The starting design was a 68-residue helical minibinder set against a surface antigen domain-containing protein from Paraburkholderia. Every structure and outcome here came from a computational model, and none was measured in a lab.

Target sequence: MLKSPRILSGLAAAFLLSAGSAAQAANLGFLNDTPASWMTPADYKSLASAVRDSIANKSDGETSNWNNDGLRNPVKMEATITPNKTQKDGDKTCRDSEVVVTAKGQSMTLRPQFCRVGSGAWVYQKKH

Starting design: GEEEEVVELLREFKRDGNAELTFIVKGLDEDVVVEVAREALSKGLSKEEKFEFLRDEFEEHFADKLFN

Computed backbone of the complex, before any changes:
Amino acid sequence: MLKSPRILSGLAAAFLLSAGSAAQAANLGFLNDTPASWMTPADYKSLASAVRDSIANKSDGETSNWNNDGLRNPVKMEATITPNKTQKDGDKTCRDSEVVVTAKGQSMTLRPQFCRVGSGAWVYQKKH
Amino acid sequence: GEEEEVVELLREFKRDGNAELTFIVKGLDEDVVVEVAREALSKGLSKEEKFEFLRDEFEEHFADKLFN
């Protein structure tokens, strides 16, 4: 009646599980030098609402202005919002909006597209 | 390897006058930023074309986040 010297199976399994996680650690700390995102949740909600109001109510080429005054963000932000490229195909209507957001002398340009069927809701068209 | 190339691309992008991207990139999830950078490296683009690609993709992802 012989003992089994095979007692180390647990150690081998543990080694196989550790390798994959380390390969995912990209050092992107230099992108986080600033303490937080400049846009707050309140800014996101307010800007999105203004863009949807423009899509619903403004003509192509009619620019609206937005800013985050009163939203308790020390980073001052402004945007211009201009609908364009309104197209109809049967009962479906699609519109683009050019949204230029400016803060601290920097800018980004967003070009969301919204479509509706008949008089239905304007539905954002995801890019990704 | 690929991770080091991604980090270097993004570091060059920030350093070489694209400080505007701090504004955009801080609004995005880190995994989105890495995926966009990885895609830029795979395309055989010039440096300026890589930077334009990064800006365009980051802005599109930001719009998706904003208007989902």

Binder helix 1 lay over target F30. Helix 2 placed F23 among target W38, V101, A103 and M108, while helix 3 touched target L28. From helix 4, F62 and L66 rested on target Y44 and its neighbors, F67 sat among target A48, V51, P112, F114 and Y124, and acidic side chains met the target's C-terminal tail.

The first step, G27V in helix 2, ranked better than the start. Glycine had only grazed target Y44, whereas valine packed on target M39 and hydrogen-bonded to Y44 through its backbone. Binder K26 also gained backbone hydrogen bonds to target S37 and W38. A small hydrophobic side chain probably helped seat this end of the helix, and the variant became the baseline.

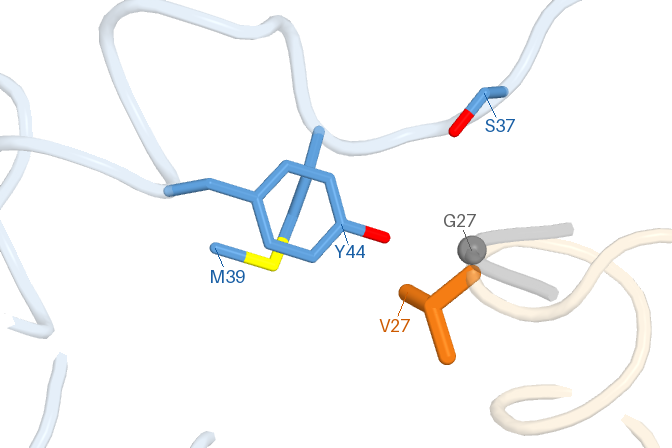
G27V beside target S37, M39 and Y44, with the old side chain gray, the new one orange and target residues blue. Throughout, dashed lines are the polar contacts of just the one model drawn; the description keeps to bonds found in a majority of the models.

F23V/K65I was predicted to impair binding severely. F23, in helix 2, had spanned a patch including target W38, M77, V101 and M108, of which valine reached only W38. In helix 4, isoleucine lost the lysine's packing on target Y44. Removing the aromatic ring was the likelier cause, though the mutations were not separated.

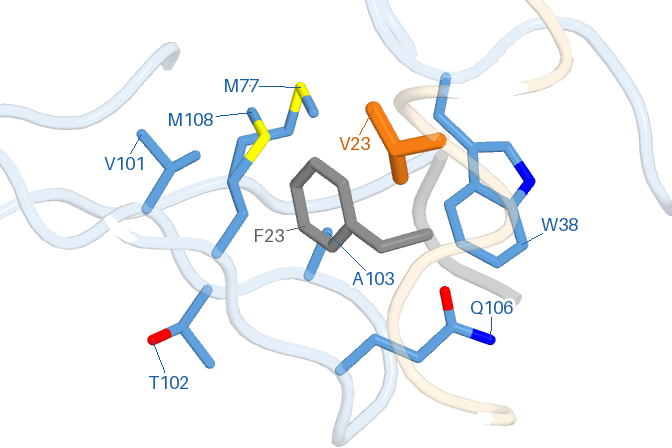
F23V with target W38, M77, V101, T102, A103, Q106 and M108.

With L21P, predicted affinity decreased. Leucine had packed on target L31, which proline hardly reached, and the backbone bond between binder K26 and target W38 disappeared. Proline lacks an amide hydrogen and may have distorted helix 2.

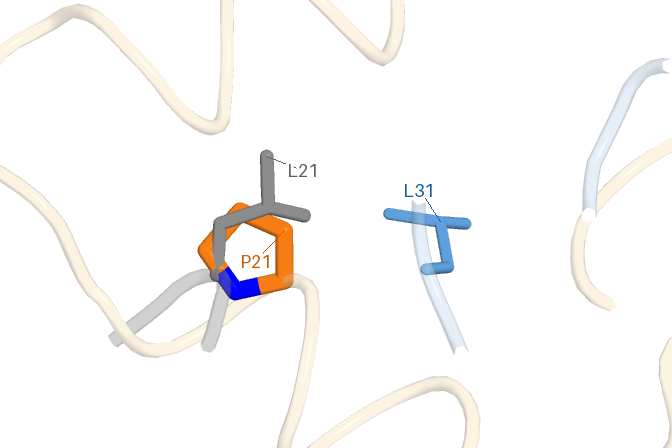
L21P next to target L31.

E59K/A63L, both in helix 4, was predicted to be neutral and was not kept. Leucine extended the alanine's contact with target Y124 to L110 and P112. Lysine gave up the glutamate's salt bridge with target R111, instead bonding to the backbone of T109 and packing on L110. Added packing and a lost charge pair may have cancelled out.

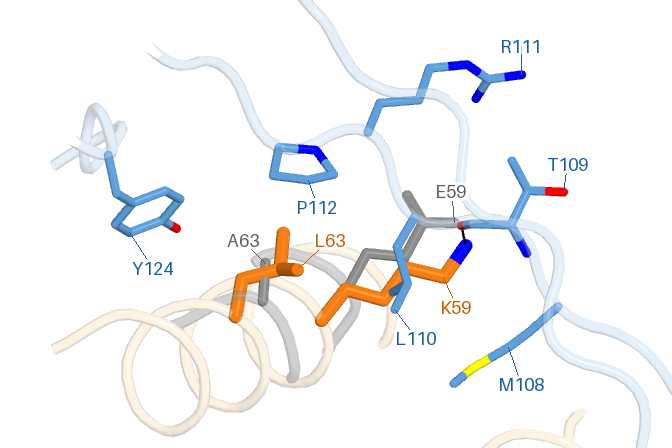
E59K/A63L with target M108, T109, L110, R111, P112 and Y124.

V25L ranked level with the baseline, which stayed in place. Both side chains packed on target L31 from helix 2, so the extra carbon found no new partner.

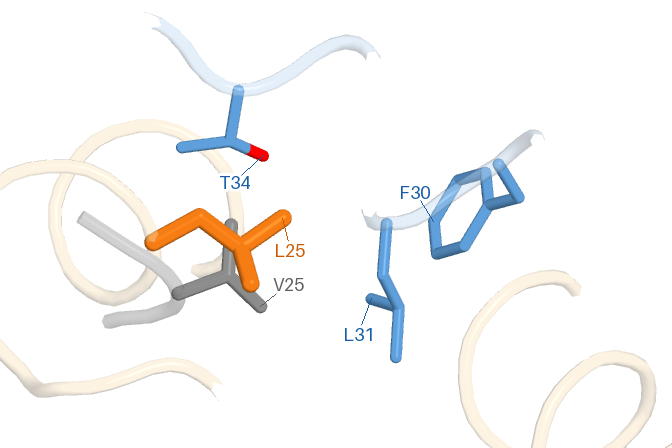
V25L near target F30, L31 and T34.

E30L, in helix 3, also left predicted affinity essentially unchanged and was set aside. Leucine lay on target L28 as glutamate had, suggesting that this contact gained little from being more hydrophobic.

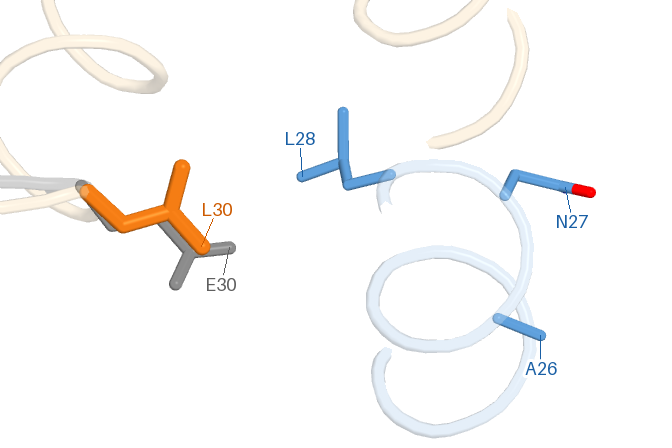
E30L alongside target A26, N27 and L28.

F67Y was far inferior by the score. Phenylalanine had nestled among target A48, V51, P112, F114 and Y124, but with tyrosine the model could not place the binder reliably. This largely nonpolar pocket may have had neither room nor a hydrogen-bond partner for the hydroxyl.

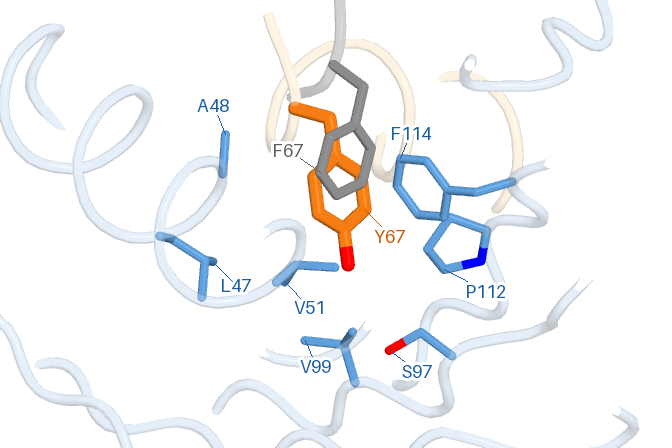
F67Y laid onto the earlier design's pose, with target L47, A48, V51, S97, V99, P112 and F114.

K26N/F62I ranked worse. In helix 2, asparagine kept the packing on target W38 but lost the hydrogen bonds to T34, S37 and W38. In helix 4, isoleucine retained target M108 and L110 without reaching M39 and Y44, which the longer phenylalanine had covered. Either loss could have contributed.

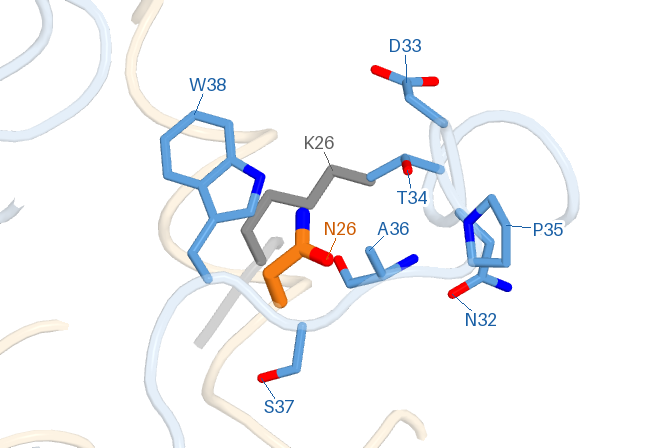
K26N beside the target stretch from N32 to W38.

The mutation D29E was predicted to be deleterious. Neither residue made a lasting target contact from this binder loop, and although binder F23 lost touch with target M77, the contacts offered no clear explanation.

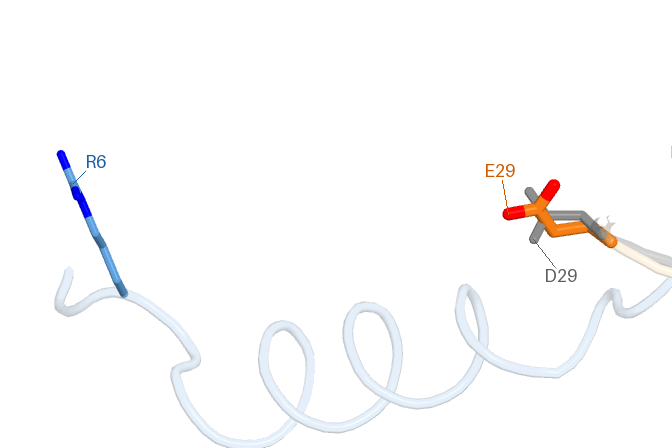
D29E shown with target R6.

F23K lowered predicted affinity. The pose shifted, and lysine packed on target T34 and W38, leaving the rest of the phenylalanine's patch and coming close to the like charge of target K104. Binder K26 lost its backbone bonds to target S37 and W38. A flexible, charged chain seemed a poor substitute for a ring on this mostly hydrophobic surface.

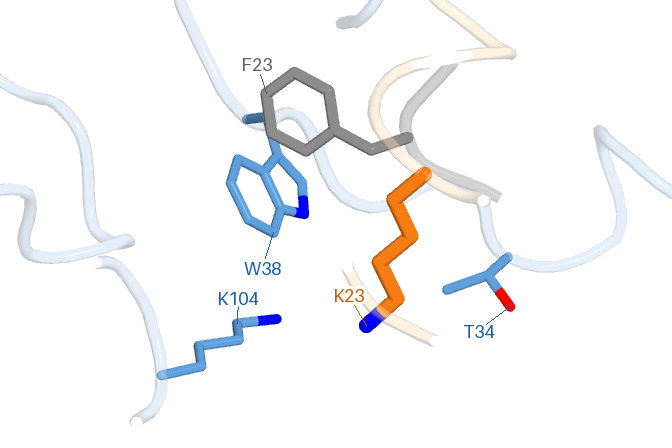
F23K with target T34, W38 and K104, the old binder laid onto the new pose.

K26Q was inferior to the baseline by the score. Glutamine still packed on target W38, but the hydrogen bonds to T34, S37 and W38 were gone. Some of these had involved the binder's backbone, so the side chain may have influenced how the main chain met this target loop.

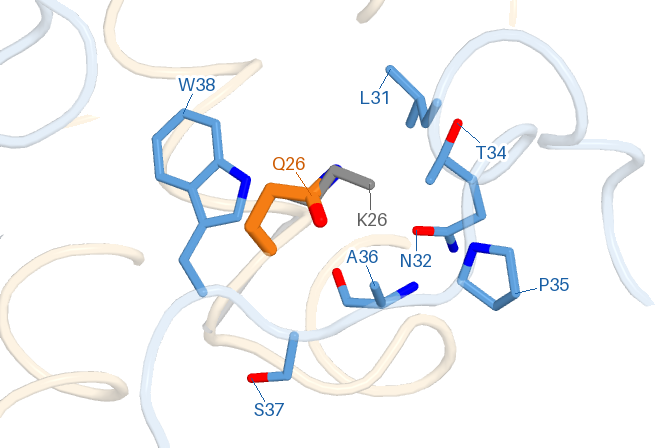
K26Q with target L31, N32 and T34 through W38.

V32A, in helix 3, was predicted to impair binding. Neither side chain held a target contact, yet binder F23 lost target M77 and binder D64 lost its backbone bond to target Y124. Looser packing within the binder was one possible cause.

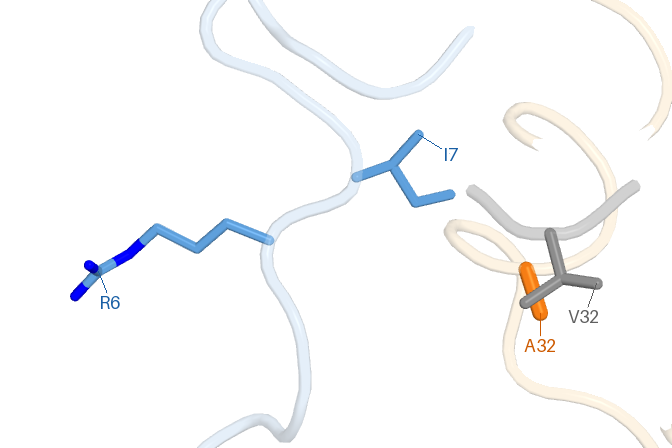
V32A shown with target R6 and I7.

E57W/F67Y, in helix 4, ranked far worse. Glutamate had hydrogen-bonded to target H128 and phenylalanine had filled its pocket, but the variant had no dependable pose. Since F67Y alone had done the same, the tryptophan's effect could not be judged.

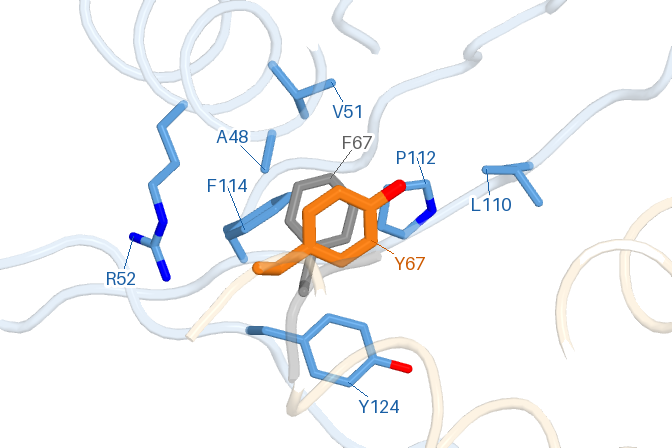
F67Y with target A48, V51, R52, L110, P112, F114 and Y124.

A63L on its own was predicted to improve binding. Leucine again reached beyond target Y124 to L110 and P112, plausibly filling hydrophobic space that alanine had left open beside the pocket for binder F67. Binder D64 gained a salt bridge with target K126, while binder E59 traded its salt bridge with target R111 for a bond to that residue's backbone. The result suggested that E59K had masked the leucine's benefit earlier. The baseline now carried G27V/A63L.

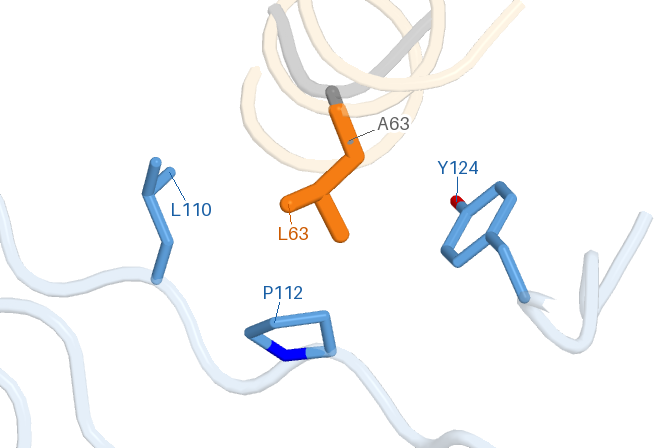
A63L with target L110, P112 and Y124, the old binder laid onto the new pose.

Predicted affinity fell sharply with V25I. Isoleucine packed on target L31 just as valine had, but binder T22 lost target Q106 and binder F23 lost target M77 and T102. The extra bulk may have nudged helix 2, though the contacts did not fully account for so large a drop.

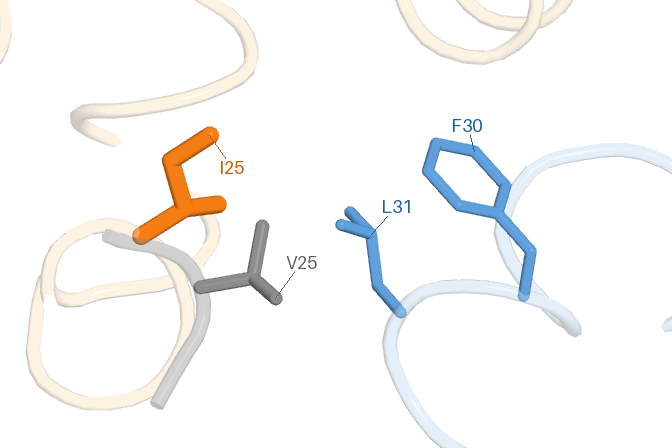
V25I near target F30 and L31.

K26S/V27G was predicted to be strongly deleterious. Serine merely brushed target T34 and A36, without the lysine's hydrogen bonds or its packing on W38. Glycine kept the backbone bond to target Y44 but let go of M39. Reverting the earlier valine probably contributed, although the serine's share was unknown.

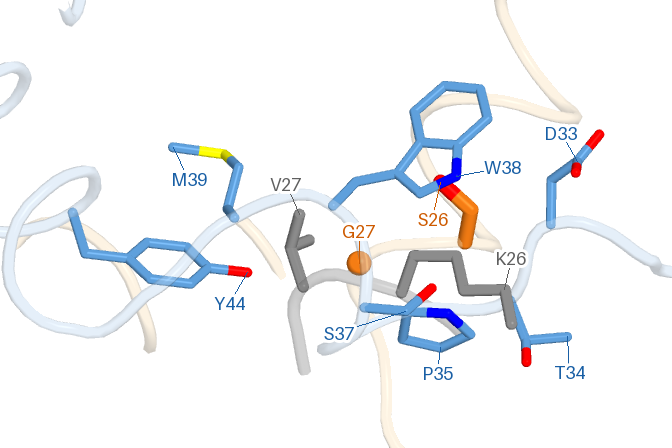
K26S/V27G with target D33, T34, P35, S37, W38, M39 and Y44.

A19P/K26N, in helix 2, was superior by the score and joined the baseline. Proline, like alanine, only skimmed target Q106. Asparagine lost the lysine's bonds to target T34 and S37 but, unlike in K26N/F62I, preserved the backbone-to-backbone bond with W38. The backbone bond of binder V27 moved from target Y44 to S37. Proline often suits the first turn of a helix and may have steadied this one, but neither mutation was tested alone.

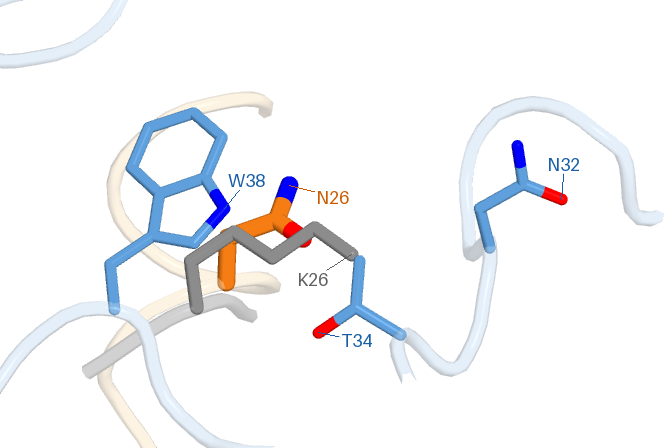
K26N with target N32, T34 and W38.

E59K/F62M ranked worse. Lysine gave up the glutamate's salt bridge with target K127 and its bond to the backbone of R111, bonding to the backbone of T109 instead. Methionine kept target Y44, M108 and L110 but lost M39. Both a positive charge near basic target residues and the missing ring were plausible costs.

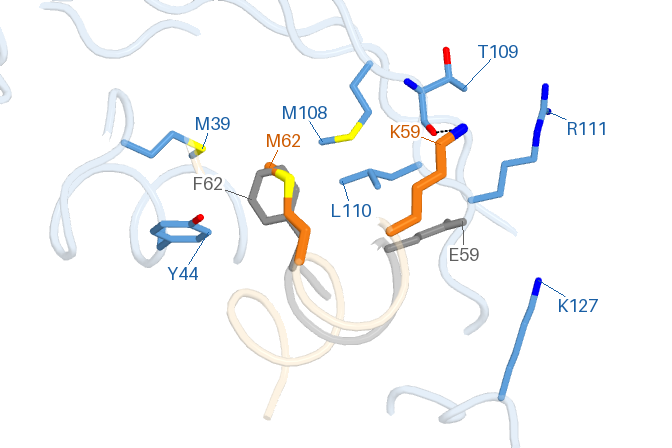
E59K/F62M with target M39, Y44, M108, T109, L110, R111 and K127.

V25L, made on the current baseline, was predicted to impair binding severely. Where valine had packed on target L31, leucine only grazed L31 and N32, and binder R55 and E59 lost their bonds to the backbone of target T109 and R111. The same mutation had been neutral earlier, so the intervening changes may have left less room for a larger side chain.

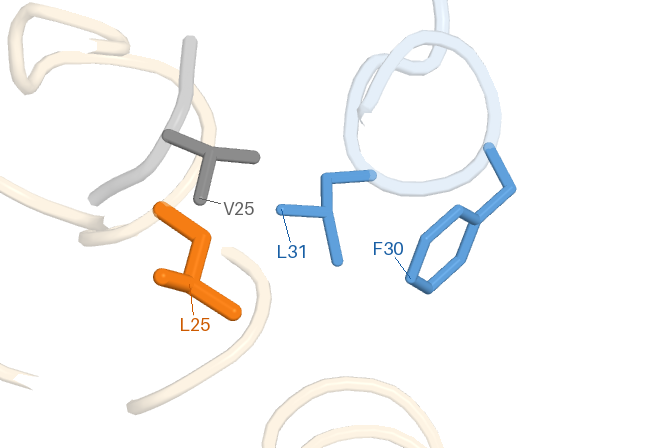
V25L beside target F30 and L31.

The best design overall carried A19P/K26N/G27V/A63L. It ranked far better than the start, and its predicted interface was confident.

Final design: GEEEEVVELLREFKRDGNPELTFIVNVLDEDVVVEVAREALSKGLSKEEKFEFLRDEFEEHFLDKLFN

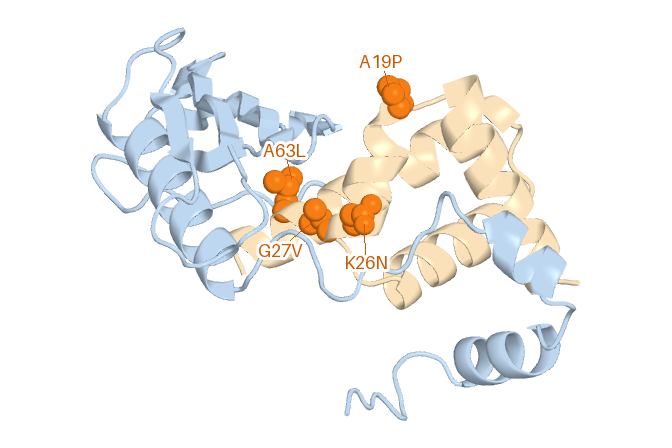
The whole final complex, with the target pale blue, the binder pale orange and the side chains that differ from the start as orange spheres.

For this target, the predictions favored phenylalanine at two anchors: binder position 23, against target W38, M77, V101 and M108, and position 67, among target A48, V51, P112, F114 and Y124. The clearest gains came from replacing very small residues with aliphatic ones, namely valine at 27 on target M39 and leucine at 63 on target L110, P112 and Y124. Valine at 25, on target L31, was never bettered. Phenylalanine at 62, spanning target M39, Y44, M108 and L110, and glutamate at 59, near target R111 and K127, also appeared preferable, on evidence from paired mutations only. At 26, the better-ranked designs had lysine or asparagine with a backbone bond to target W38, the asparagine accompanied by proline at 19.

The predictions argued against a hydroxyl on the ring at 67, a charged or small residue at 23, extra bulk at 25, glutamine at 26 and proline at 21. They also favored leaving binder D29 and V32 alone, even though neither held a steady contact with the target.